User: What catches my eye on this target is a lysine, sitting in a loop at the edge of a sheet whose exposed face is largely greasy. The target is a virion structural protein from Kyanoviridae, a family of phages that infect cyanobacteria, and the stretch shown may be one domain of it.
Target sequence: MAITPLNVFRTIRHQVTTSTVGVYTAPANVASIVLGAYAANVSTGIATVTASHYRGTDGLGEIAVVNNIKIPTNDTLSMIDGKLILETDDEFRISASADSTVELTLNILETAKQ
Starting binder, a 76-residue minibinder: PSMMEAVLIMVDEFLEFVREVGGGRILSVDPMEMLGNIMASVINDMLEYADYENMSEREIKALFRSEMERRVREHQ

Modelled complex:
């Protein structure tokens, strides 16, 4: 019996803190395509954000998507241009300079691998 | 193209479609979620019913775009 591929669109929402958090982990047997990553500074001052692609199996760990990049008050940063591919168990990780400053939205298409 | 290659071609075209809808600006969450759900549905249908393995990248993008536009109009 053939297994029909399932493509599912997901939006991940997260209130960013000073602690680095893996807000999304790519599931097994799915290629996860991040097609939007937006960091909105909802605070009254400049905030900075750091986001990384984490992979535990290639010896590199975290590779920066953006590093300590400034977001003006009431502005939104688009952290990726195009697509970011997360393979099984890869994480999208994020932190900000202060709690209660940055809100994250991720738009992800999960597509089943054969 | 393979199944995965076809998906990536359609995602590329989706990103262009989103840029056009937003006039180069970031869409708010609700319209973006609507478009994303429509995109996933179009991709599922193209993988099931279209002969994508025998289509060029240009042909895949054109069919994907046509289906996106039709479904967005019908959603309204």
């Amino acid at each position: 019996m053939a297994i029909t591929p399932l493509n599912v669109f997901r939006t991940i929402r997260h209130q960013v803190t000073t602690s680095t958090v893996g807000v999304y982990t790519a599931p097994a047997n799915v290629a996860s395509i991040v097609l939007g990553a937006y960091a909105a500074n909802v605070s009254t001052g400049i905030a900075t954000v750091t986001a990384s692609h984490y992979r535990g199996t290639d010896g590199l760990g975290e590779i920066a998507v953006v590093n300590n990049i400034k977001i003006p008050t009431n502005d939104t940063l688009s952290m990726i241009d195009g697509k970011l591919i997360l393979e099984t168990d890869d994480e999208f990780r994020i932190s900000a300079s202060a709690d209660s400053t940055v809100e994250l939205t991720l738009n992800i298409l999960e597509t089943a691998k054969q | 193209p393979s199944m995965m290659e076809a998906v990536l071609i359609m995602v590329d075209e989706f990103l262009e479609f989103v840029r056009e809808v937003g006039g180069g600006r970031i869409l708010s969450v609700d319209p973006m979620e609507m478009l994303g759900n429509i995109m996933a549905s179009v991709i599922n249908d193209m993988l099931e019913y279209a002969d994508y393995e025998n289509m060029s990248e240009r042909e895949i993008k054109a069919l994907f775009r046509s289906e996106m536009e039709r479904r967005v109009r019908e959603h309204q």
How does the starting binder meet that lysine and its surroundings?

Expert: The structures here, and every gain, loss or neutral result, are computed estimates, not measurements. In the starting model, binder Asp12 on helix 1 forms a salt bridge with the lysine, target Lys83. Nearby on the same helix, binder Val11, Phe14 and Leu15 cover target Ile33, Leu35 and Gly82. Helix 2 lies over another part of the sheet: binder Met39 rests on target Phe9, Leu35 and Leu109, while binder Asn44 hydrogen-bonds to target Asn7, both to its side chain and to its backbone. The loop between the helices puts binder Ile26 against target Tyr38 and Thr76.

User: Start with E33D. Binder Glu33, on helix 2, only grazes target Phe9 and Thr11. Is the mutation tolerated without loss of predicted affinity?

Expert: Yes, and predicted affinity even improves, by a plain margin, so E33D becomes the parent. Asp33 now hydrogen-bonds to target Thr11. Elsewhere, binder Val29 settles against target Thr105 and binder Asn37 against Phe9, while Ala40 lets go of Val8. The likely reason is that the shorter acid suits this polar contact better, with the charge unchanged.

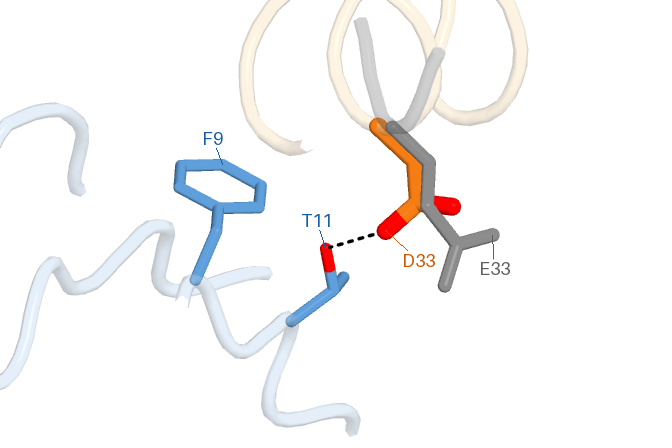
E33D on the binder, with the old side chain in gray, the new one in orange, and target Phe9 and Thr11 in blue. These views use one predicted model apiece and draw its polar contacts as dashes; the description keeps to bonds found in a majority of the models.

User: Next, F14L. Binder Phe14 on helix 1 lies against target Leu35. Is the target predicted to be bound less tightly after this mutation?

Expert: Yes, much less tightly, according to the prediction, and the parent stays as it is. The model finds no dependable placement for the mutant, so there are no new contacts to read. Leucine is still greasy, but it is smaller and has no aromatic ring, so it probably covers target Leu35 less fully.

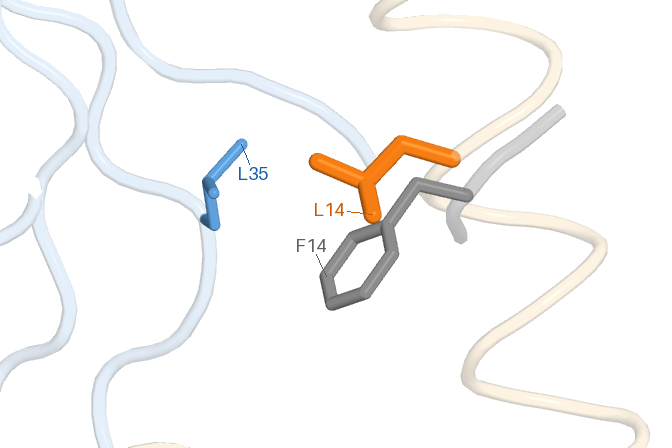
F14L on the binder, shown beside target Leu35.

User: How is the V11Q mutant predicted to bind compared with the parent? Binder Val11, on helix 1, sits on target Ile33 and Leu35.

Expert: Far more weakly than the parent, which is kept. Gln11 does find partners: it hydrogen-bonds to target Lys83 and lies along Lys83 and Leu109. Around it, binder Leu15 reaches Lys83, Leu8 leaves it, and Ala40 touches target Asn7 and Val8. The new contacts don't make up for what is lost, perhaps because a longer side chain is hard to fit where compact valine sat.

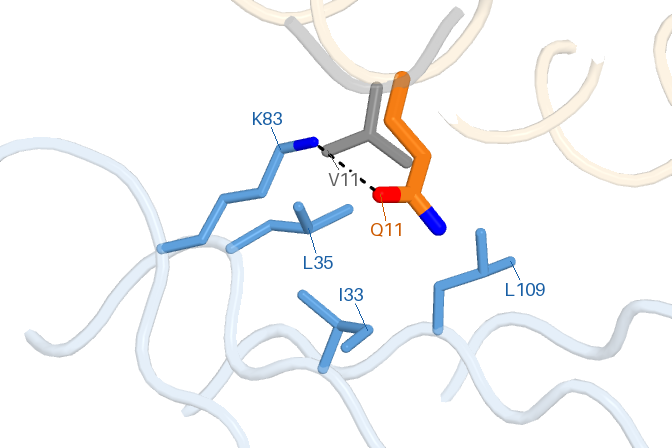
V11Q on the binder, with target Ile33, Leu35, Lys83 and Leu109.

User: Thinking about D12Y for the binder. Asp12 holds the salt bridge to target Lys83. Worth it?

Expert: Probably not; binding is predicted to fall sharply, and the parent stands. The mutant gets no trustworthy pose, so what Tyr12 would touch is unknown. The chemistry still offers a likely reason: tyrosine has no negative charge to pair with the lysine.

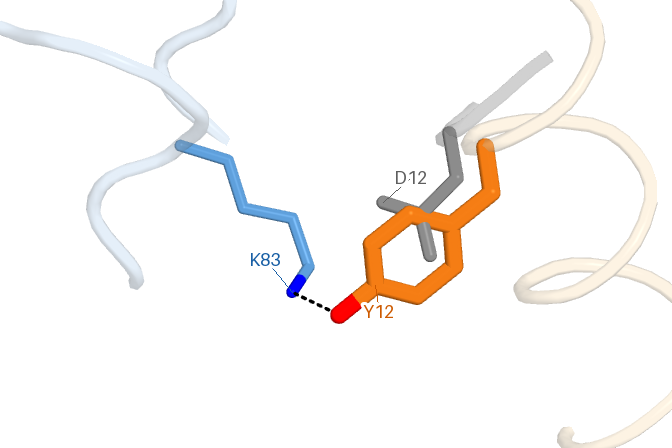
D12Y on the binder, with target Lys83.

User: Now a double mutant, D33N + N44L. Binder Asp33 hydrogen-bonds to target Thr11. Binder Asn44, further along helix 2, hydrogen-bonds to the side chain and backbone of target Asn7. For predicted binding, is this an upgrade or a downgrade?

Expert: A downgrade, and a large one in the predictions; the parent is unchanged. Asn33 keeps the hydrogen bond to target Thr11, but Leu44 merely skims target Pro5, Leu6 and Asn7. Binder Val29 and Asn37 also lose their contacts with Thr105 and Phe9, while Ala40 gains one with Asn7. Leucine can't hydrogen-bond through its side chain, which may matter here, though the pair doesn't show how much each mutation contributes.

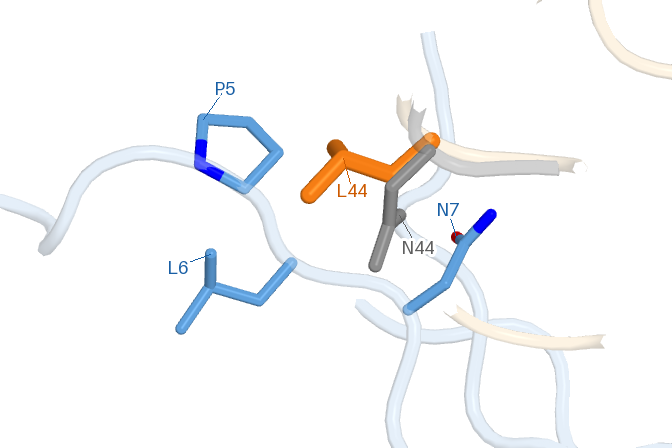
N44L on the binder, with target Pro5, Leu6 and Asn7.

User: Four at once: M3L + L8Q + I26V + N44Q. In the parent, binder Met3 touches target Pro5 and Gln114, Leu8 touches Lys83, Ile26 in the loop touches Tyr38, Thr76 and Ser78, and Asn44 holds Asn7. Is the set tolerated without loss of predicted affinity?

Expert: No, predicted affinity drops a long way, and the parent remains. Leu3, Gln8 and Gln44 are left with only loose contacts, and Val26 keeps target Tyr38 alone. The unmutated Asp33 loses its hydrogen bond to Thr11, and binder Val29 and Asn37 drift off Thr105 and Phe9; Ala40 picks up Asn7. Contact thins out across the interface, and no single mutation can be blamed.

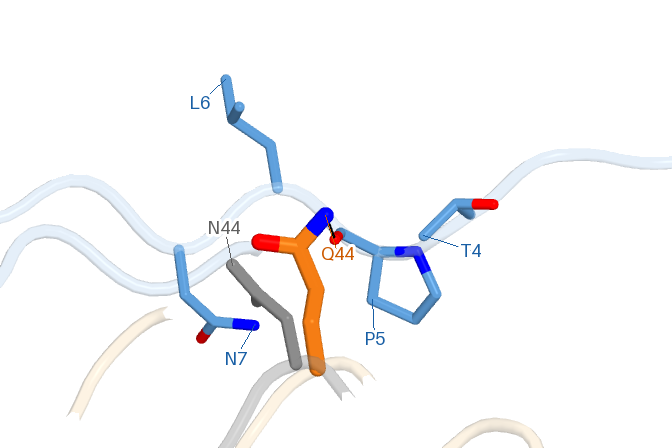
N44Q on the binder, with target Thr4, Pro5, Leu6 and Asn7.

User: Back to position 11 with V11M, which keeps a greasy side chain where valine covers target Ile33 and Leu35. Is weaker binding predicted?

Expert: Yes, much weaker, and the parent holds. Yet Met11 touches more than valine did: target Ile33, Leu35, Lys83 and Leu109. Meanwhile, binder Val29 loses Thr105 and Asn37 loses Phe9. Like glutamine, methionine is longer than valine, so length may be the shared problem, with the helices shifting to make room.

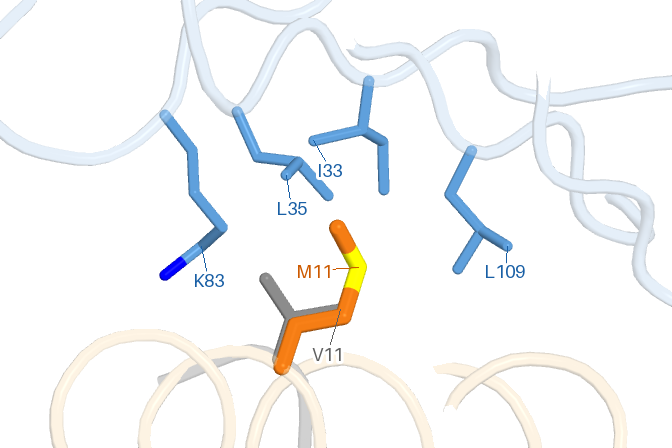
V11M on the binder, with target Ile33, Leu35, Lys83 and Leu109.

User: Describe how M32F + G36S is predicted to bind relative to the parent. Both sites are on helix 2: binder Met32 rests on target Asn107, and Gly36 just grazes Phe9.

Expert: Far more weakly, so the parent carries on. No reliable pose emerges, and the contacts can't explain the drop. Both new side chains are bulkier than the old ones, and crowding is a fair guess, but the two mutations can't be told apart.

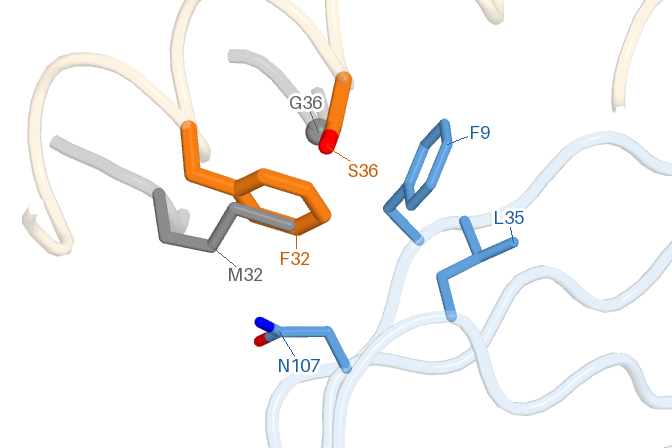
M32F and G36S on the binder, with target Phe9, Leu35 and Asn107.

User: Thinking about L15F. Binder Leu15 on helix 1 covers target Leu35 and Gly82. Worth it?

Expert: Probably not; a plain fall in binding is predicted, and the parent is kept. Phe15 holds on to target Leu35 and Gly82 and adds Lys83, and binder Met39 gains Leu35. In exchange, binder Met4 loses Thr111 and Val11 loses Ile33. The larger ring probably pushes its neighbors out of place.

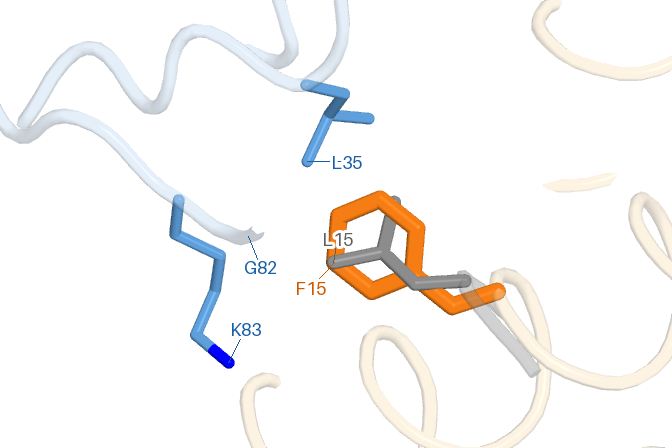
L15F on the binder, with target Leu35, Gly82 and Lys83.

User: G36L + N44Q next. Binder Gly36 passes close to target Phe9 with little real contact, and Asn44 makes the hydrogen bonds to Asn7. Upgrade or downgrade, by the predictions?

Expert: A steep downgrade in predicted binding; the parent stays. The mutant has no pose worth reading. Leucine puts bulk where glycine had no side chain, and that may be part of the trouble, but N44Q changes at the same time and the shares can't be separated.

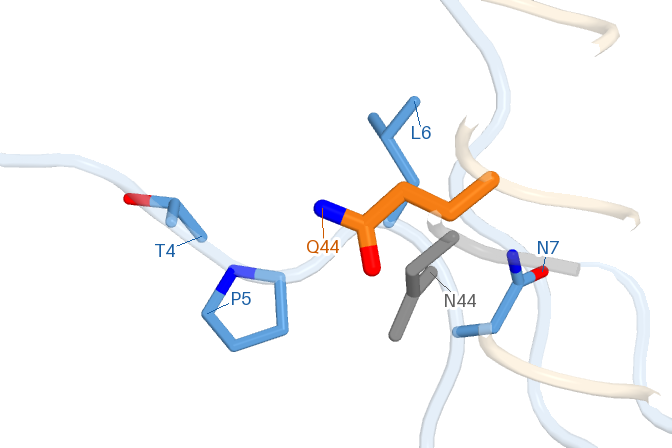
N44Q on the binder, with target Thr4, Pro5, Leu6 and Asn7.

User: What about L15N + N44H? Leu15 lies on target Leu35 and Gly82, and Asn44 on Asn7. Is the pair tolerated without loss of predicted affinity?

Expert: No, a large loss is predicted, and the parent is retained. Again the model commits to no placement. Asparagine is smaller and polar, a poor match for target Leu35, which could account for some of the loss. What histidine does at position 44 stays unresolved.

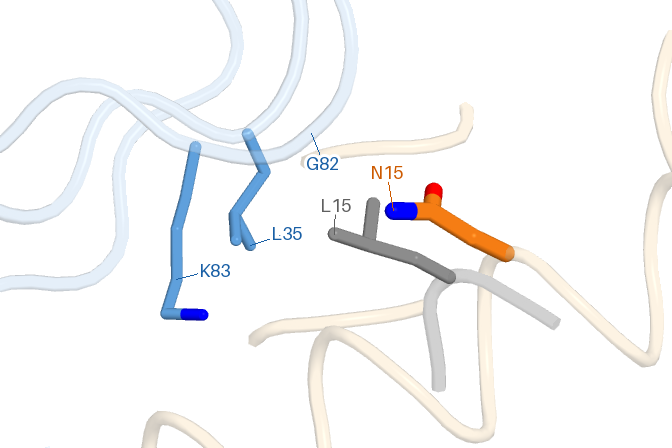
L15N on the binder, laid onto the earlier design's pose, with target Leu35, Gly82 and Lys83.

User: Then G36W by itself, at the helix 2 glycine that skirts target Phe9. Is the target predicted to be held less tightly?

Expert: Yes, far less tightly, and the parent is unchanged. There is no dependable pose here either, but this time a single mutation is responsible. Tryptophan is the largest side chain and glycine has none, so the likely reason is that the helix sits too close to the target to admit it.

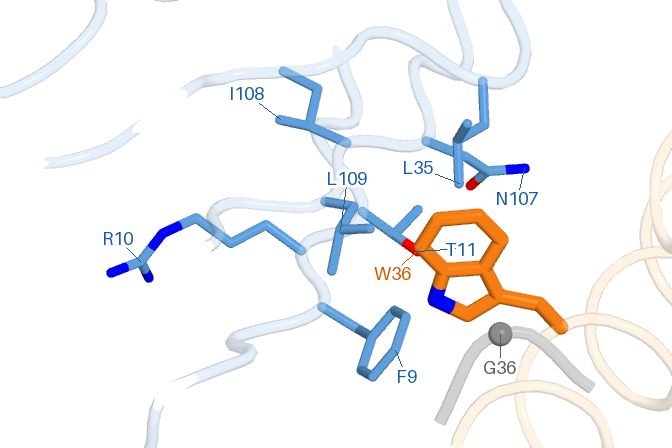
G36W on the binder, with surrounding target residues including Phe9, Thr11, Leu35, Asn107 and Leu109.

User: How does F14W + M39I compare with the parent in predicted binding? Binder Phe14 covers target Leu35, and Met39 on helix 2 covers Phe9 and Leu109.

Expert: It comes out far weaker, and the parent survives. The pose is too uncertain to give contacts. Tryptophan is bigger than phenylalanine and isoleucine is shaped differently from methionine, so a poor fit at either site is plausible. Which one matters more is open.

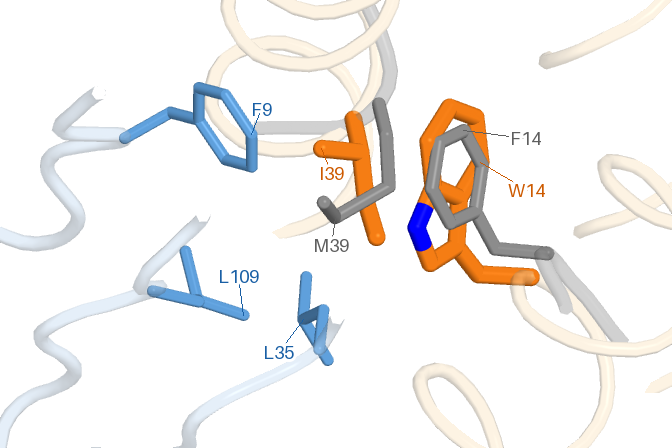
F14W and M39I on the binder, with target Phe9, Leu35 and Leu109.

User: Thinking about M3Y + I43M. Binder Met3, near the start of helix 1, touches target Pro5 and Gln114; Ile43 on helix 2 touches Asn7. Worth it?

Expert: Probably, yes. A plain gain in binding is predicted, and this double mutant becomes the parent. Tyr3 hydrogen-bonds to target Asn7, and Met43 covers both Asn7 and Leu109. Binder Val11 loosens from Ile33 and Asn37 from Phe9. The added polar contact and the longer greasy reach may both help, but the two mutations arrive together and neither can claim the gain.

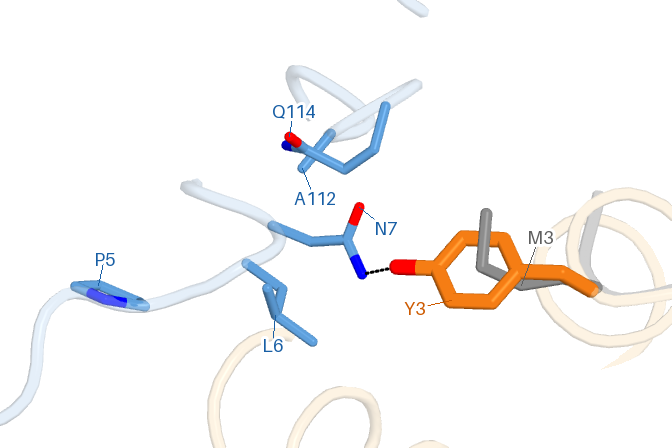
M3Y on the binder, with target Pro5, Leu6, Asn7, Ala112 and Gln114.

User: With that parent, try V11E. Val11 now only brushes target Ile33, Leu35, Lys83 and Leu109, and a glutamate could face the lysine. Is it an upgrade or a downgrade in the predictions?

Expert: A downgrade, again a large one, and the parent stays. Glu11 does form a salt bridge with target Lys83 and presses on Ile33, Leu35 and Leu109 as well. On contacts alone it looks richer than valine, so they don't explain the result. Glutamate, like glutamine and methionine, is longer than valine, and that remains the simplest common thread.

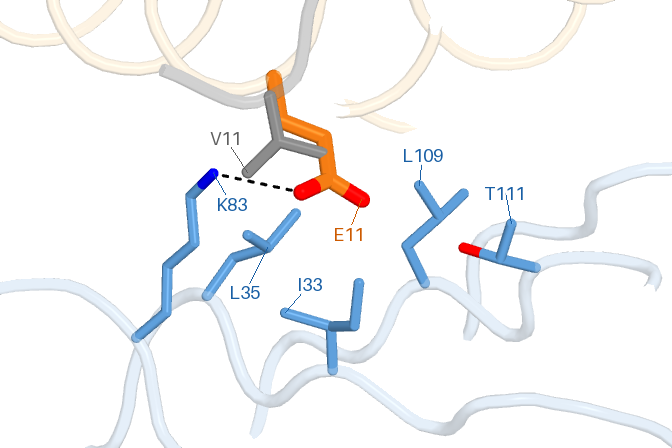
V11E on the binder, with target Ile33, Leu35, Lys83, Leu109 and Thr111.

User: Another set of four: Y3N + V7S + G36Y + N37I. Binder Tyr3 hydrogen-bonds to target Asn7, Val7 sits loosely near Asn7, Ile33, Leu109 and Thr111, and Gly36 and Asn37 both skim Phe9. Is it tolerated without loss of predicted affinity?

Expert: No, predicted affinity falls heavily, and the parent is kept. The model offers no firm pose. Tyrosine at position 36 is once more a large side chain in place of glycine, so it is a reasonable suspect, but four changes at once leave that unproven.

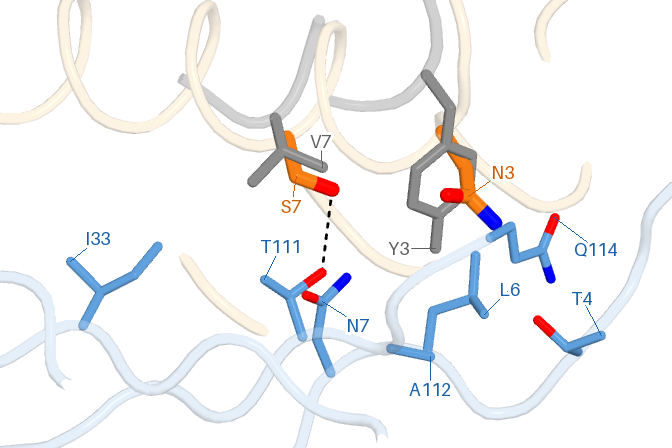
Y3N and V7S on the binder, with nearby target residues including Asn7, Ile33, Thr111 and Gln114.

User: Y3N can also be combined differently: Y3N + P31R + N37Q + E48L. Tyr3 and Asn37 have the contacts just described, while binder Pro31 and Glu48, both on helix 2, have no steady contact with the target. Is weaker binding predicted?

Expert: No, tighter binding is predicted, by a plain margin, and this mutant becomes the parent. Asn3 swaps the hydrogen bond to target Asn7 for contact with Gln114. Gln37 lies on Phe9, and its side chain hydrogen-bonds to that residue's backbone. Arg31 and Leu48 still touch nothing steadily. Glutamine's extra length over asparagine may explain its new reach, but the gain belongs to the set.

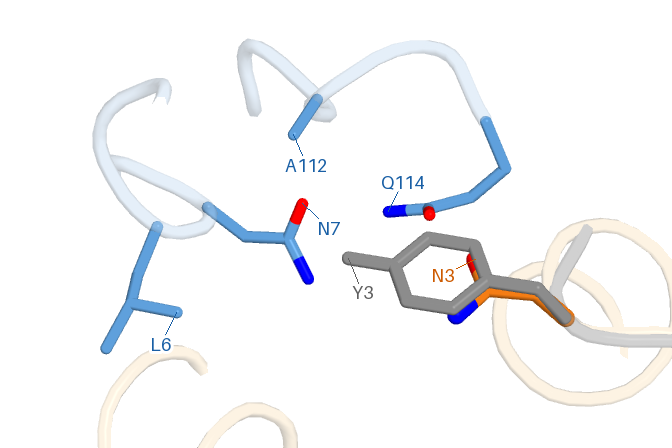
Y3N on the binder, with target Leu6, Asn7, Ala112 and Gln114.

User: How is E53P predicted to bind beside this parent? Binder Glu53 is in a loop with no steady target contact.

Expert: About as well as the parent, which stays in place. Pro53 makes no steady contact either. The likely reason is simply that the site is away from the interface.

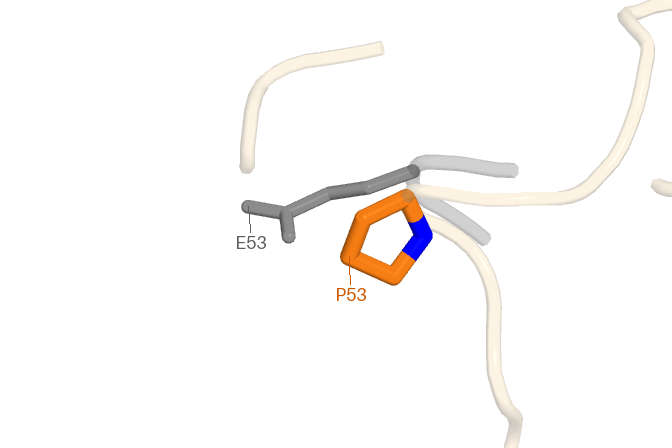
E53P on the binder, in a loop with no target residue close enough to be drawn.

User: Thinking about V7N + L15W. Binder Val7 makes only loose contact with target Asn7, Ile33, Leu109 and Thr111; Leu15 covers Leu35 and Gly82. Worth it?

Expert: Probably not; binding is predicted to fall, plainly though not drastically, and the parent stands. Asn7 on the binder gains a hydrogen bond to target Thr111. Trp15 keeps Gly82 but gives up Leu35, which binder Met39 takes over. Tryptophan's bulk may fit poorly there, though the paired V7N blurs the picture.

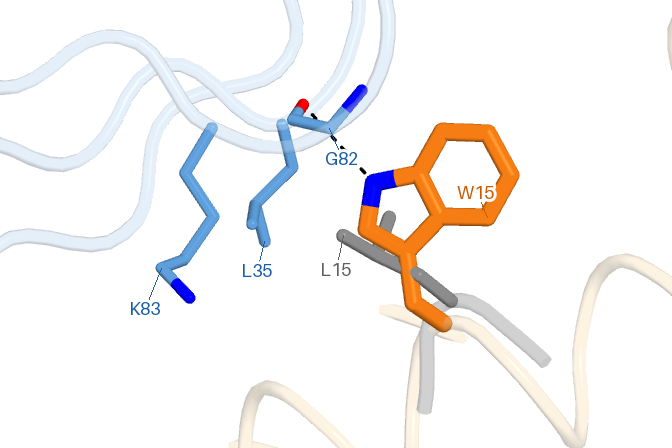
L15W on the binder, with target Leu35, Gly82 and Lys83.

User: So which design ends up best, and what does this target want from a binder?

Expert: The best is the Y3N + P31R + N37Q + E48L mutant, which also carries E33D and I43M. It is predicted to bind far better than the starting design, with a confidently modelled interface.
Final binder sequence: PSNMEAVLIMVDEFLEFVREVGGGRILSVDRMDMLGQIMASVMNDMLLYADYENMSEREIKALFRSEMERRVREHQ

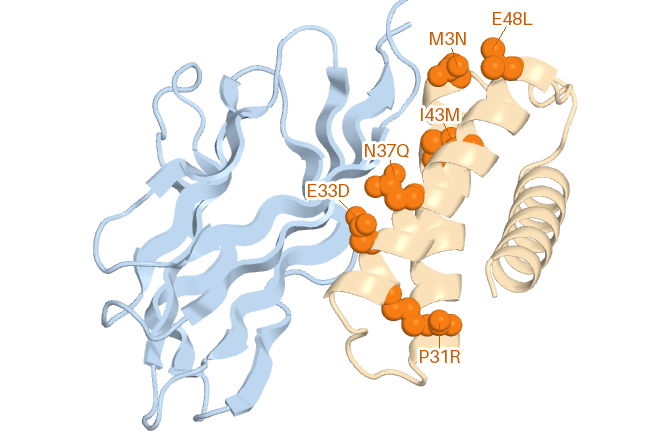
The whole final complex, with the target in pale blue, the binder in pale orange, and the side chains that differ from the start as orange spheres.

On helix 1, the predictions favor keeping an acid at position 12 to pair with target Lys83; losing the charge to tyrosine costs a great deal. Position 14 wants phenylalanine against target Leu35: leucine alone is much worse, and tryptophan fares badly alongside M39I. Position 15 favors leucine, since phenylalanine alone is worse and asparagine and tryptophan fall in paired mutants. Position 11 wants compact valine. Glutamine, methionine and glutamate each fail there alone, even when they add contacts, so a second salt bridge to Lys83 is no safe bet.

On helix 2, position 36 favors glycine: tryptophan alone is much worse, and serine, leucine and tyrosine all appear in mutants that drop sharply. At position 33, aspartate beats glutamate in a clean comparison, with a hydrogen bond to target Thr11. Asparagine at 44 looks worth keeping for its hydrogen bonds to target Asn7, but every replacement there came with other mutations, so that advice is provisional. The same caution applies to glutamine at 37, which reaches the backbone of target Phe9, and methionine at 43, which covers Asn7 and Leu109; both came in with improved sets. Position 3 is less settled, as asparagine appears in both a better and a much worse mutant.

Overall, the predictions favor greasy side chains of the right size over the sheet, an acid for the lysine, and small polar groups where target Asn7 and Thr11 can hydrogen-bond. They warn against bulk where the helices run close, and against judging a mutation by its contact list alone.